The starting design is a 64-residue minibinder that lays its first two helices across the strands and loops of a DUF3427 domain-containing protein from Micrococcaceae.

Target: MVNGVVPFDPTNTTALLVTLEKSEKHFSPATMYKDYAISTDEFAWDSQSATTPESPTGQLFQHHEERGRRIVLFARQHRENALGPEPYMCLGTVKYISHEGSKPMHIRWSLDRPMPASMFQIAKIAS

Starting binder: MDIKEVLSEKVSYVADRFSKEEFSEFLEKALYVYFESDNGELTEELLEELNKQFEEFLKEKEEQ

Predicted starting complex, target first:
């Protein structure tokens, strides 16, 4: 799984698995996710392309905190490099701030603890 | 020493070598342990539990 939303309903937890730089091999504008760090403690993330704010998944994202749903963010720079698949870094729990749009939703997450500076340099808008 | 670092290492190892379904199985167990670590007094036991679950997962999948 390269990028994904992995729900674990019995433990009321969702993992977000993010690859920051997408492979060019299978690029599609309609399905491309835009994921990046806004600051050391805020992260922009696109939902799956089918998710609407009114869907059960979209509602869960918006109301996860009051429902006790824990959301954990894992991020990596690339899917793979010359040595093979790149590792994920766990950035910990996040909380919903806001969204824009639908199919996909463009969500802003706050990180409960700031990401390491080295990850922020990788995850901020590329320069 | 940080449980997030250990979690990152184990999750990455499994993500690289196993199917999506197998990875989900491991990730669920690993996150359960991670969320039990919110109190520092329990960290060493929970790190050992995470390592145990990782080793058991690998052994189980090698037998398949």
């Amino acid at each position: 799984m390269v990028n994904g939303v992995v729900p674990f309903d019995p433990t009321n937890t969702t993992a977000l698995l993010v690859t920051l730089e997408k492979s060019e091999k299978h690029f599609s504008p309609a399905t491309m996710y835009k994921d990046y760090a806004i600051s050391t403690d805020e992260f922009a993330w696109d939902s799956q392309s089918a998710t609407t704010p009114e869907s059960p998944t979209g509602q869960l994202f918006q109301h996860h905190e009051e429902r006790g749903r824990r959301i954990v963010l894992f991020a990596r720079q690339h899917r793979e490099n010359a040595l093979g698949p790149e590792p994920y870094m766990c950035l910990g729990t996040v909380k919903y701030i806001s969204h824009e749009g639908s199919k996909p939703m463009h969500i802003r997450w706050s990180l409960d603890r700031p990401m390491p500076a080295s990850m922020f340099q990788i995850a901020k808008i590329a320069s | 020493m940080d449980i997030k670092e250990v979690l990152s290492e184990k999750v990455s190892y499994v993500a690289d070598r196993f199917s999506k379904e197998e990875f989900s199985e491991f990730l669920e167990k690993a996150l359960y342990v991670y969320f039990e670590s919110d109190n520092g007094e329990l960290t060493e036991e929970l790190l050992e539990e995470l390592n145990k679950q990782f080793e058991e997962f690998l052994k189980e999948k090698e037998e398949q």

From helix 1, binder Leu7 and Val11 rest on target Phe74, while binder Ser8 and Ser12 hydrogen-bond to the target backbone at Cys90 and Tyr88. From helix 2, binder Phe23, Leu27, Leu31 and Phe35 cover a largely nonpolar surface that includes target Phe8, Leu17, Val72 and Phe74.

All structures and binding effects here are computed rather than measured, and may be mistaken. Each round mutates the incumbent, the best binder so far, and is judged against it.

## Round 1: Positions 4 and 27

Can a variant with lysine 4 to tyrosine and leucine 27 to aspartate out-bind the incumbent in the model?

Prediction: No, it falls far short. In helix 1, Tyr4 keeps lysine's contact with target Cys90 and adds Gly92 and Arg113. In helix 2, Asp27 keeps target Phe8 but loses Phe74, as do binder Leu7 and Leu31. Burying a charge among aromatic rings is probably costly.

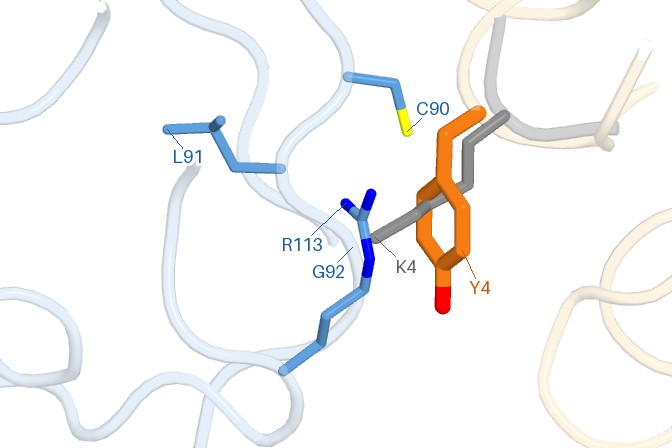
Lysine 4 to tyrosine near target Cys90, Gly92 and Arg113, with the old side chain gray, the new one orange and target residues blue. Only one of the repeated predictions is pictured each time, with dashes for its possible hydrogen bonds; only those that persist from model to model count as bonds in the text.

## Round 2: Positions 7 and 23

Are leucine 7 to valine and phenylalanine 23 to asparagine expected to increase affinity?

Prediction: No; a large decrease is expected. Leu7 lay against target Phe74 and Cys90, and Phe23 against target Leu17. The variant cannot be placed reliably, perhaps because both helices give up nonpolar bulk at once.

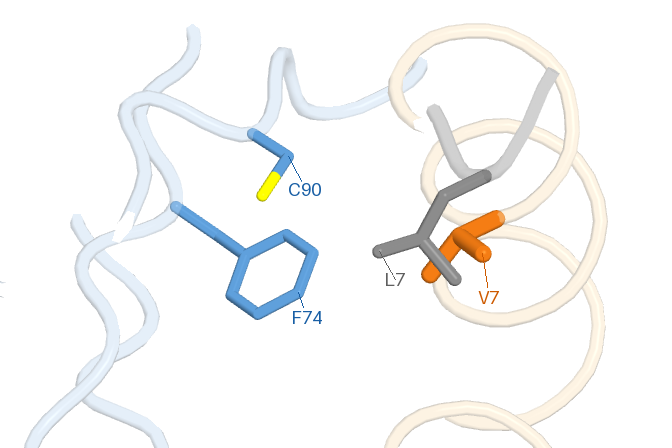
Leucine 7 to valine, with target Phe74 and Cys90.

## Round 3: Positions 4 and 32

Is predicted binding gained or reduced with lysine 4 to tyrosine and tyrosine 32 to glutamate?

Prediction: Gained. Tyr4 trades target Cys90 for Gly92 and Arg113, plausibly a better neighbour for a ring than for a positive lysine. Where Tyr32 only grazed target Thr11, Glu32 settles against it and forms a salt bridge with target Arg70. Either could supply the gain, and both are carried forward. Tyr4's presence here also points to Asp27 as the problem in round 1.

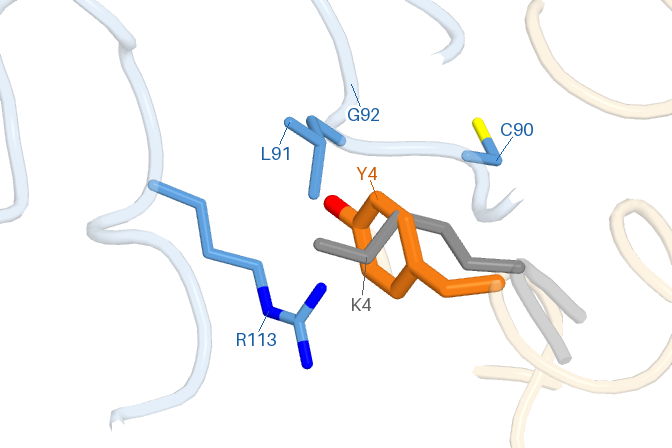
Lysine 4 to tyrosine, with target Cys90, Leu91, Gly92 and Arg113.

## Round 4: Positions 24 and 28

Would serine 24 to methionine with glutamate 28 to phenylalanine be a favourable change for modelled binding?

Prediction: Neutral, neither favourable nor harmful. Met24 rests on target Val6, which serine hardly reached, and Phe28 spreads from target Phe8 to Val6, Thr13 and Ala15. However, binder Leu27 and Leu31 lose target Phe8, so the new packing may simply displace the old.

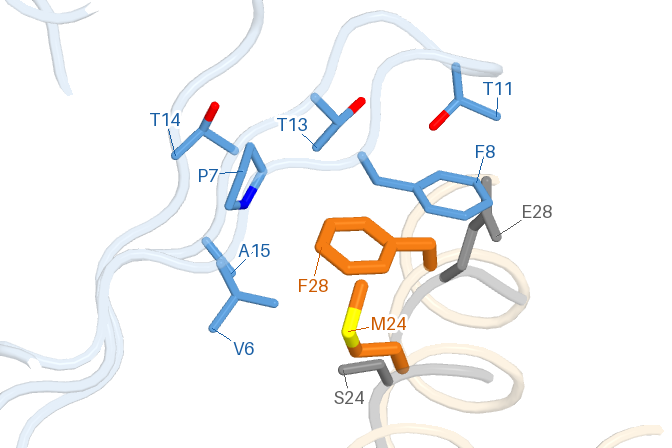
Glutamate 28 to phenylalanine and serine 24 to methionine, near target Val6, Phe8, Thr13 and Ala15.

## Round 5: Positions 8 and 35

With serine 8 to phenylalanine and phenylalanine 35 to threonine, is the binder predicted to hold more tightly?

Prediction: No; binding is much weaker. Ser8 touched target Met89 and hydrogen-bonded to the Cys90 backbone, while Phe35 covered target Arg70, Val72 and Thr93. No dependable binding arrangement emerges. A ring may crowd the first site, and threonine may underfill the second.

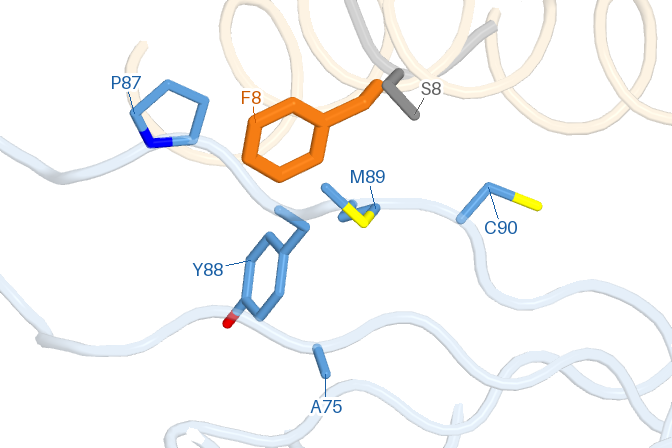
Serine 8 to phenylalanine, near target Tyr88, Met89 and Cys90.

## Round 6: Positions 24 and 42

Can serine 24 to asparagine with leucine 42 to methionine beat the incumbent's computed binding?

Prediction: No, it ties. Asn24 makes firmer contact with target Val6 than serine did, to no evident benefit. Binder position 42, in a loop, has no lasting contact with the target before or after.

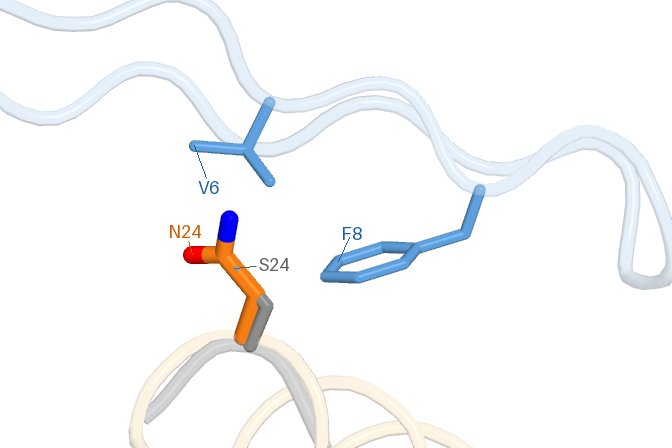
Serine 24 to asparagine, with target Val6 and Phe8.

## Round 7: Positions 24 and 46

Is affinity expected to rise with serine 24 to asparagine and leucine 46 to glutamine?

Prediction: No; a large decrease is expected. Asn24 again meets target Val6 and was tolerated in round 6, so suspicion falls on Gln46. Neither residue at 46 stays in touch with the target, and the contacts do not explain the drop. Leucine may help hold helix 3 against the binder's core.

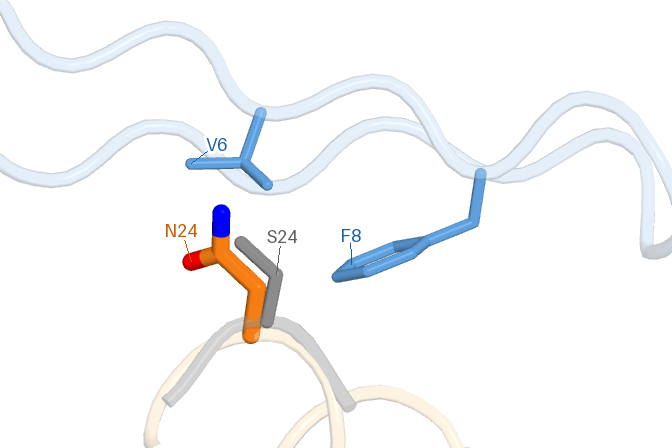
Serine 24 to asparagine, beside target Val6 and Phe8.

## Round 8: Positions 27 and 32

Do leucine 27 to proline and glutamate 32 to lysine raise or reduce predicted binding?

Prediction: They reduce it sharply. Pro27 keeps target Phe8 but loses Phe74, and proline tends to disrupt helices. Lys32 gives up target Thr11 and the salt bridge to Arg70, whose charge it now shares. Both mutations are plausible causes.

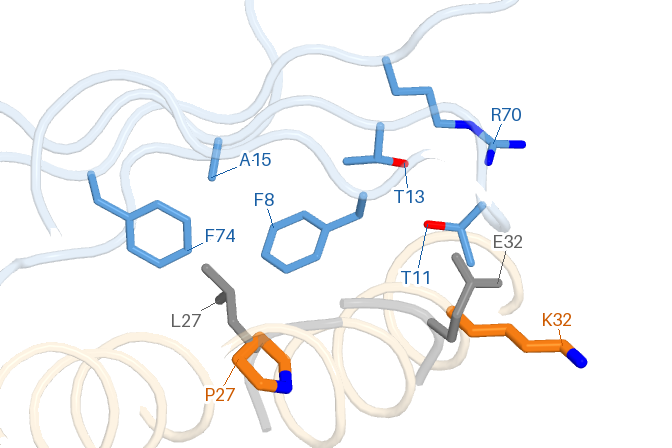
Leucine 27 to proline and glutamate 32 to lysine, near target Phe8, Thr11, Arg70 and Phe74.

## Round 9: Positions 16 and 24

Does the model favour aspartate 16 to alanine with serine 24 to asparagine?

Prediction: Yes, the change is favourable, and both mutations are carried forward. Ala16 touches target Pro85 just as aspartate did, and Asn24 touches target Val6. Since Asn24 brought no gain in round 6, alanine is the likelier contributor. It suits a helix and removes a charge beside the nonpolar proline ring.

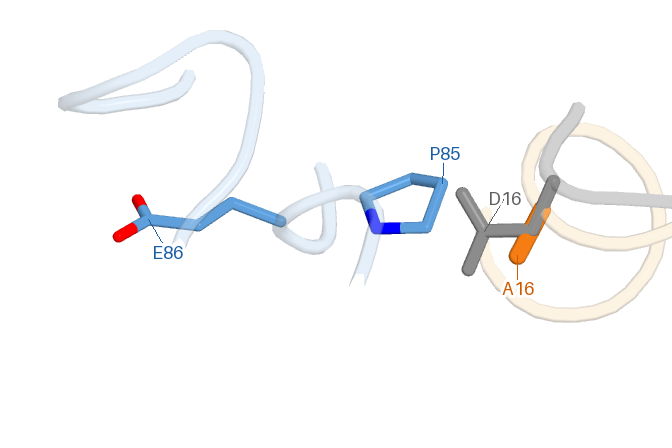
Aspartate 16 to alanine, with target Pro85 and Glu86.

## Round 10: Positions 28 and 35

Does the variant with glutamate 28 to valine and phenylalanine 35 to methionine bind more tightly in the model?

Prediction: No; binding is far weaker. Val28 retains target Phe8, but Met35 keeps only target Arg70, losing Val72 and Thr93. A flexible chain may cover this patch less well than a flat ring, and valine is also a poor helix former.

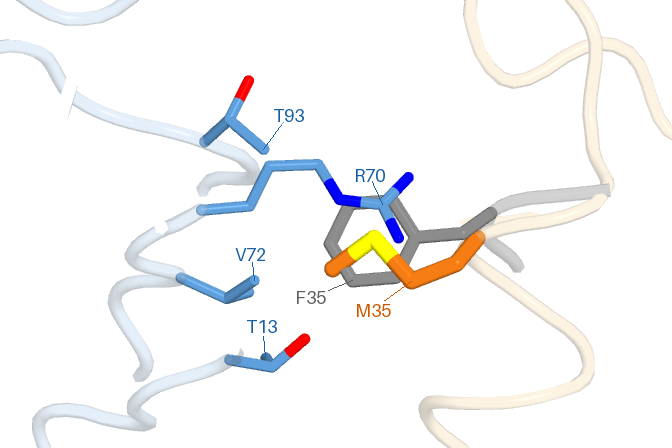
Phenylalanine 35 to methionine, with target Thr13, Arg70, Val72 and Thr93.

## Round 11: Positions 2 and 8

Can aspartate 2 to glutamate with serine 8 to glutamine outdo the incumbent's predicted binding?

Prediction: No, it falls short. Asp2, just ahead of helix 1, formed a salt bridge with target Arg113, which Glu2 merely brushes. Gln8 preserves the hydrogen bond to target Cys90, but binder Leu7 loses that residue and binder Tyr4 shifts onto it from Gly92. The broken bridge or the extra bulk could be responsible.

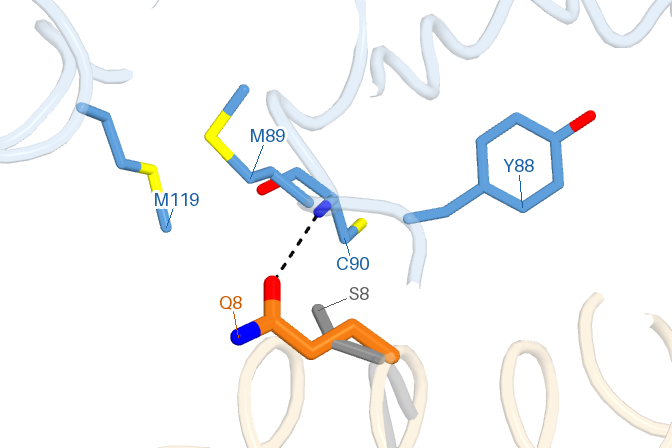
Serine 8 to glutamine, with target Tyr88, Met89, Cys90 and Met119.

## Round 12: Positions 24 and 38

Are asparagine 24 to phenylalanine and aspartate 38 to lysine expected to increase affinity?

Prediction: Yes, an increase is expected, and both are carried forward. Asn24 reached only target Val6, whereas Phe24 spans the nonpolar Met1, Val6 and Phe8. Binder Glu28 also gains a hydrogen bond to target Thr11, although binder Phe35 loses Thr93. Loop position 38 makes no steady contact either way, so the new ring is the more apparent explanation, though it is not tested alone.

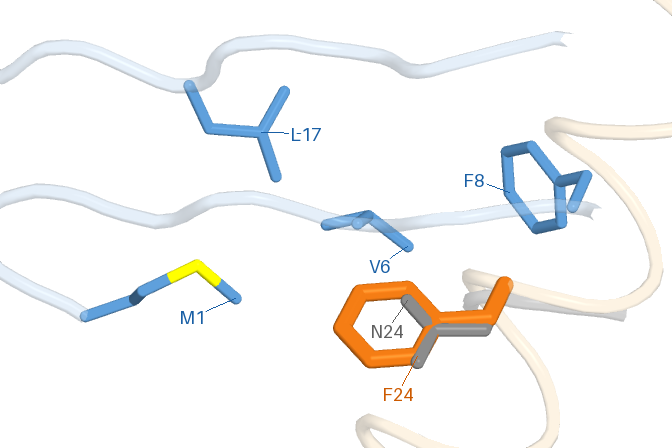
Asparagine 24 to phenylalanine, with target Met1, Val6, Phe8 and Leu17.

## Round 13: Positions 16 and 34

Is computed binding gained or reduced with alanine 16 to serine and tyrosine 34 to leucine?

Prediction: Greatly reduced. Ser16 slips off target Pro85. Tyr34 lay against target Val72 and Gly92 and hydrogen-bonded to Thr93, including its backbone; Leu34, lacking both ring and hydroxyl, only skims target Cys90. Binder Glu32 also loses its salt bridge. The damage may come from either site.

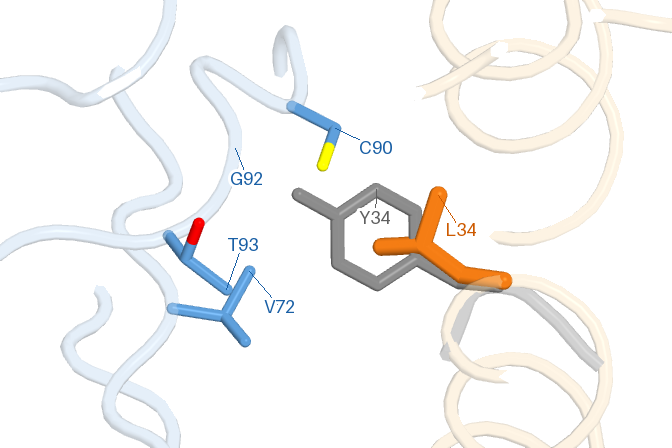
Tyrosine 34 to leucine, with target Val72, Cys90, Gly92 and Thr93.

## Round 14: Positions 23 and 35

Would phenylalanine 23 to tryptophan with phenylalanine 35 to tryptophan be favourable for predicted binding?

Prediction: Neutral. Trp23 keeps target Leu17 and adds Tyr88. Trp35 keeps target Arg70 and Val72, adds Thr93 and hydrogen-bonds to Thr13. Meanwhile binder Ala15 loses target Tyr88 and binder Tyr34 loses Val72, so the larger rings seem to fit at their neighbours' expense.

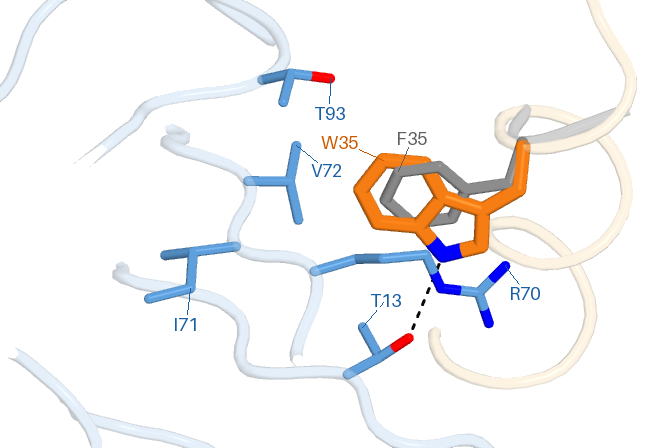
Phenylalanine 35 to tryptophan, near target Thr13, Arg70, Val72 and Thr93.

## Round 15: Positions 4 and 35

With tyrosine 4 to glutamine and phenylalanine 35 to aspartate, is modelled binding tighter?

Prediction: No; it is much weaker. Gln4 leaves target Gly92 and Arg113 for Pro116 and the Pro114 backbone. Asp35 forms a salt bridge with target Arg70 but abandons Val72. The binder shifts, and helix 1 loses contacts with target Pro85, Pro87 and Tyr88. The new polar links apparently cannot replace the two rings.

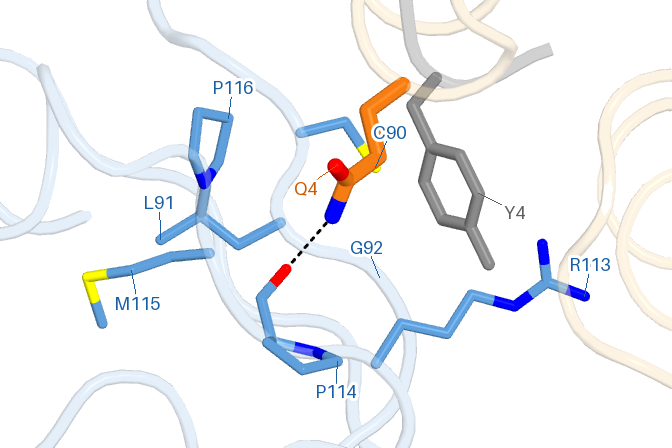
Tyrosine 4 to glutamine, near target Gly92, Arg113, Pro114 and Pro116.

## Round 16: Positions 24 and 28

Can phenylalanine 24 to isoleucine with glutamate 28 to isoleucine out-bind the incumbent in the model?

Prediction: No, it trails by a wide margin. Ile24 keeps target Val6 and Phe8 but loses Met1. Ile28 keeps target Phe8 but gives up Thr11 and its hydrogen bond. Shorter reach probably matters, and branching near the backbone may also strain helix 2.

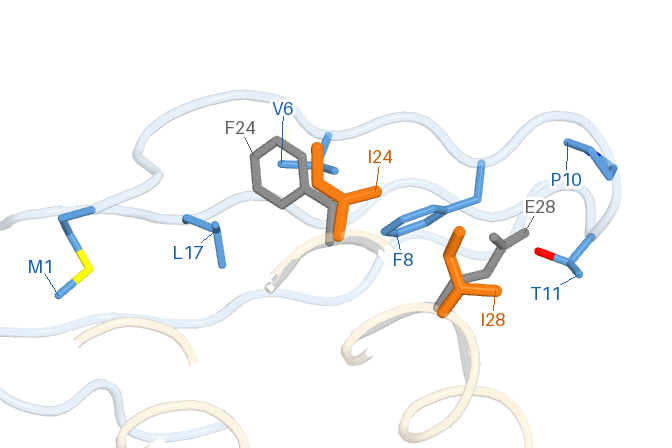
Phenylalanine 24 to isoleucine and glutamate 28 to isoleucine, near target Met1, Val6, Phe8 and Thr11.

## What the target wants

The best design comes from round 12 and carries Tyr4, Ala16, Phe24, Glu32 and Lys38. It is predicted to bind far better than the start, with a confidently modelled interface.

Final binder: MDIYEVLSEKVSYVAARFSKEEFFEFLEKALEVYFESKNGELTEELLEELNKQFEEFLKEKEEQ

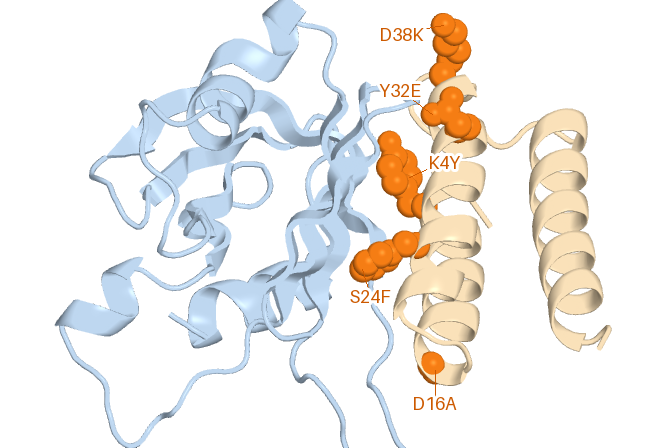
The final complex, with the target pale blue, the binder pale orange and side chains that differ from the start as orange spheres.

Mutations came in pairs, so preferences at single positions are inferences. The predictions favour a nonpolar centre, with binder Leu7, Val11, Leu27 and Leu31 covering target Phe74, and the last two also covering Phe8. Around it they favour aromatic rings: binder Tyr4 by target Arg113, Phe23 on Leu17, Phe24 across Met1, Val6 and Phe8, and Tyr34 and Phe35 at Val72. Tryptophans at 23 and 35 are tolerated together but add nothing.

Small binder residues suit the helix 1 contacts, with serine at 8 against the target backbone and alanine at 16 against target Pro85. At the rim, the predictions favour acidic partners: binder Asp2 for target Arg113, Glu28 for Thr11 and Glu32 for Arg70.

They argue against charge or proline at binder position 27, lysine at 32, bulk at 8, valine or isoleucine at 28, and giving up the rings at 23, 24, 34 or 35. They also favour keeping binder Leu46, even though it makes no steady contact with the target.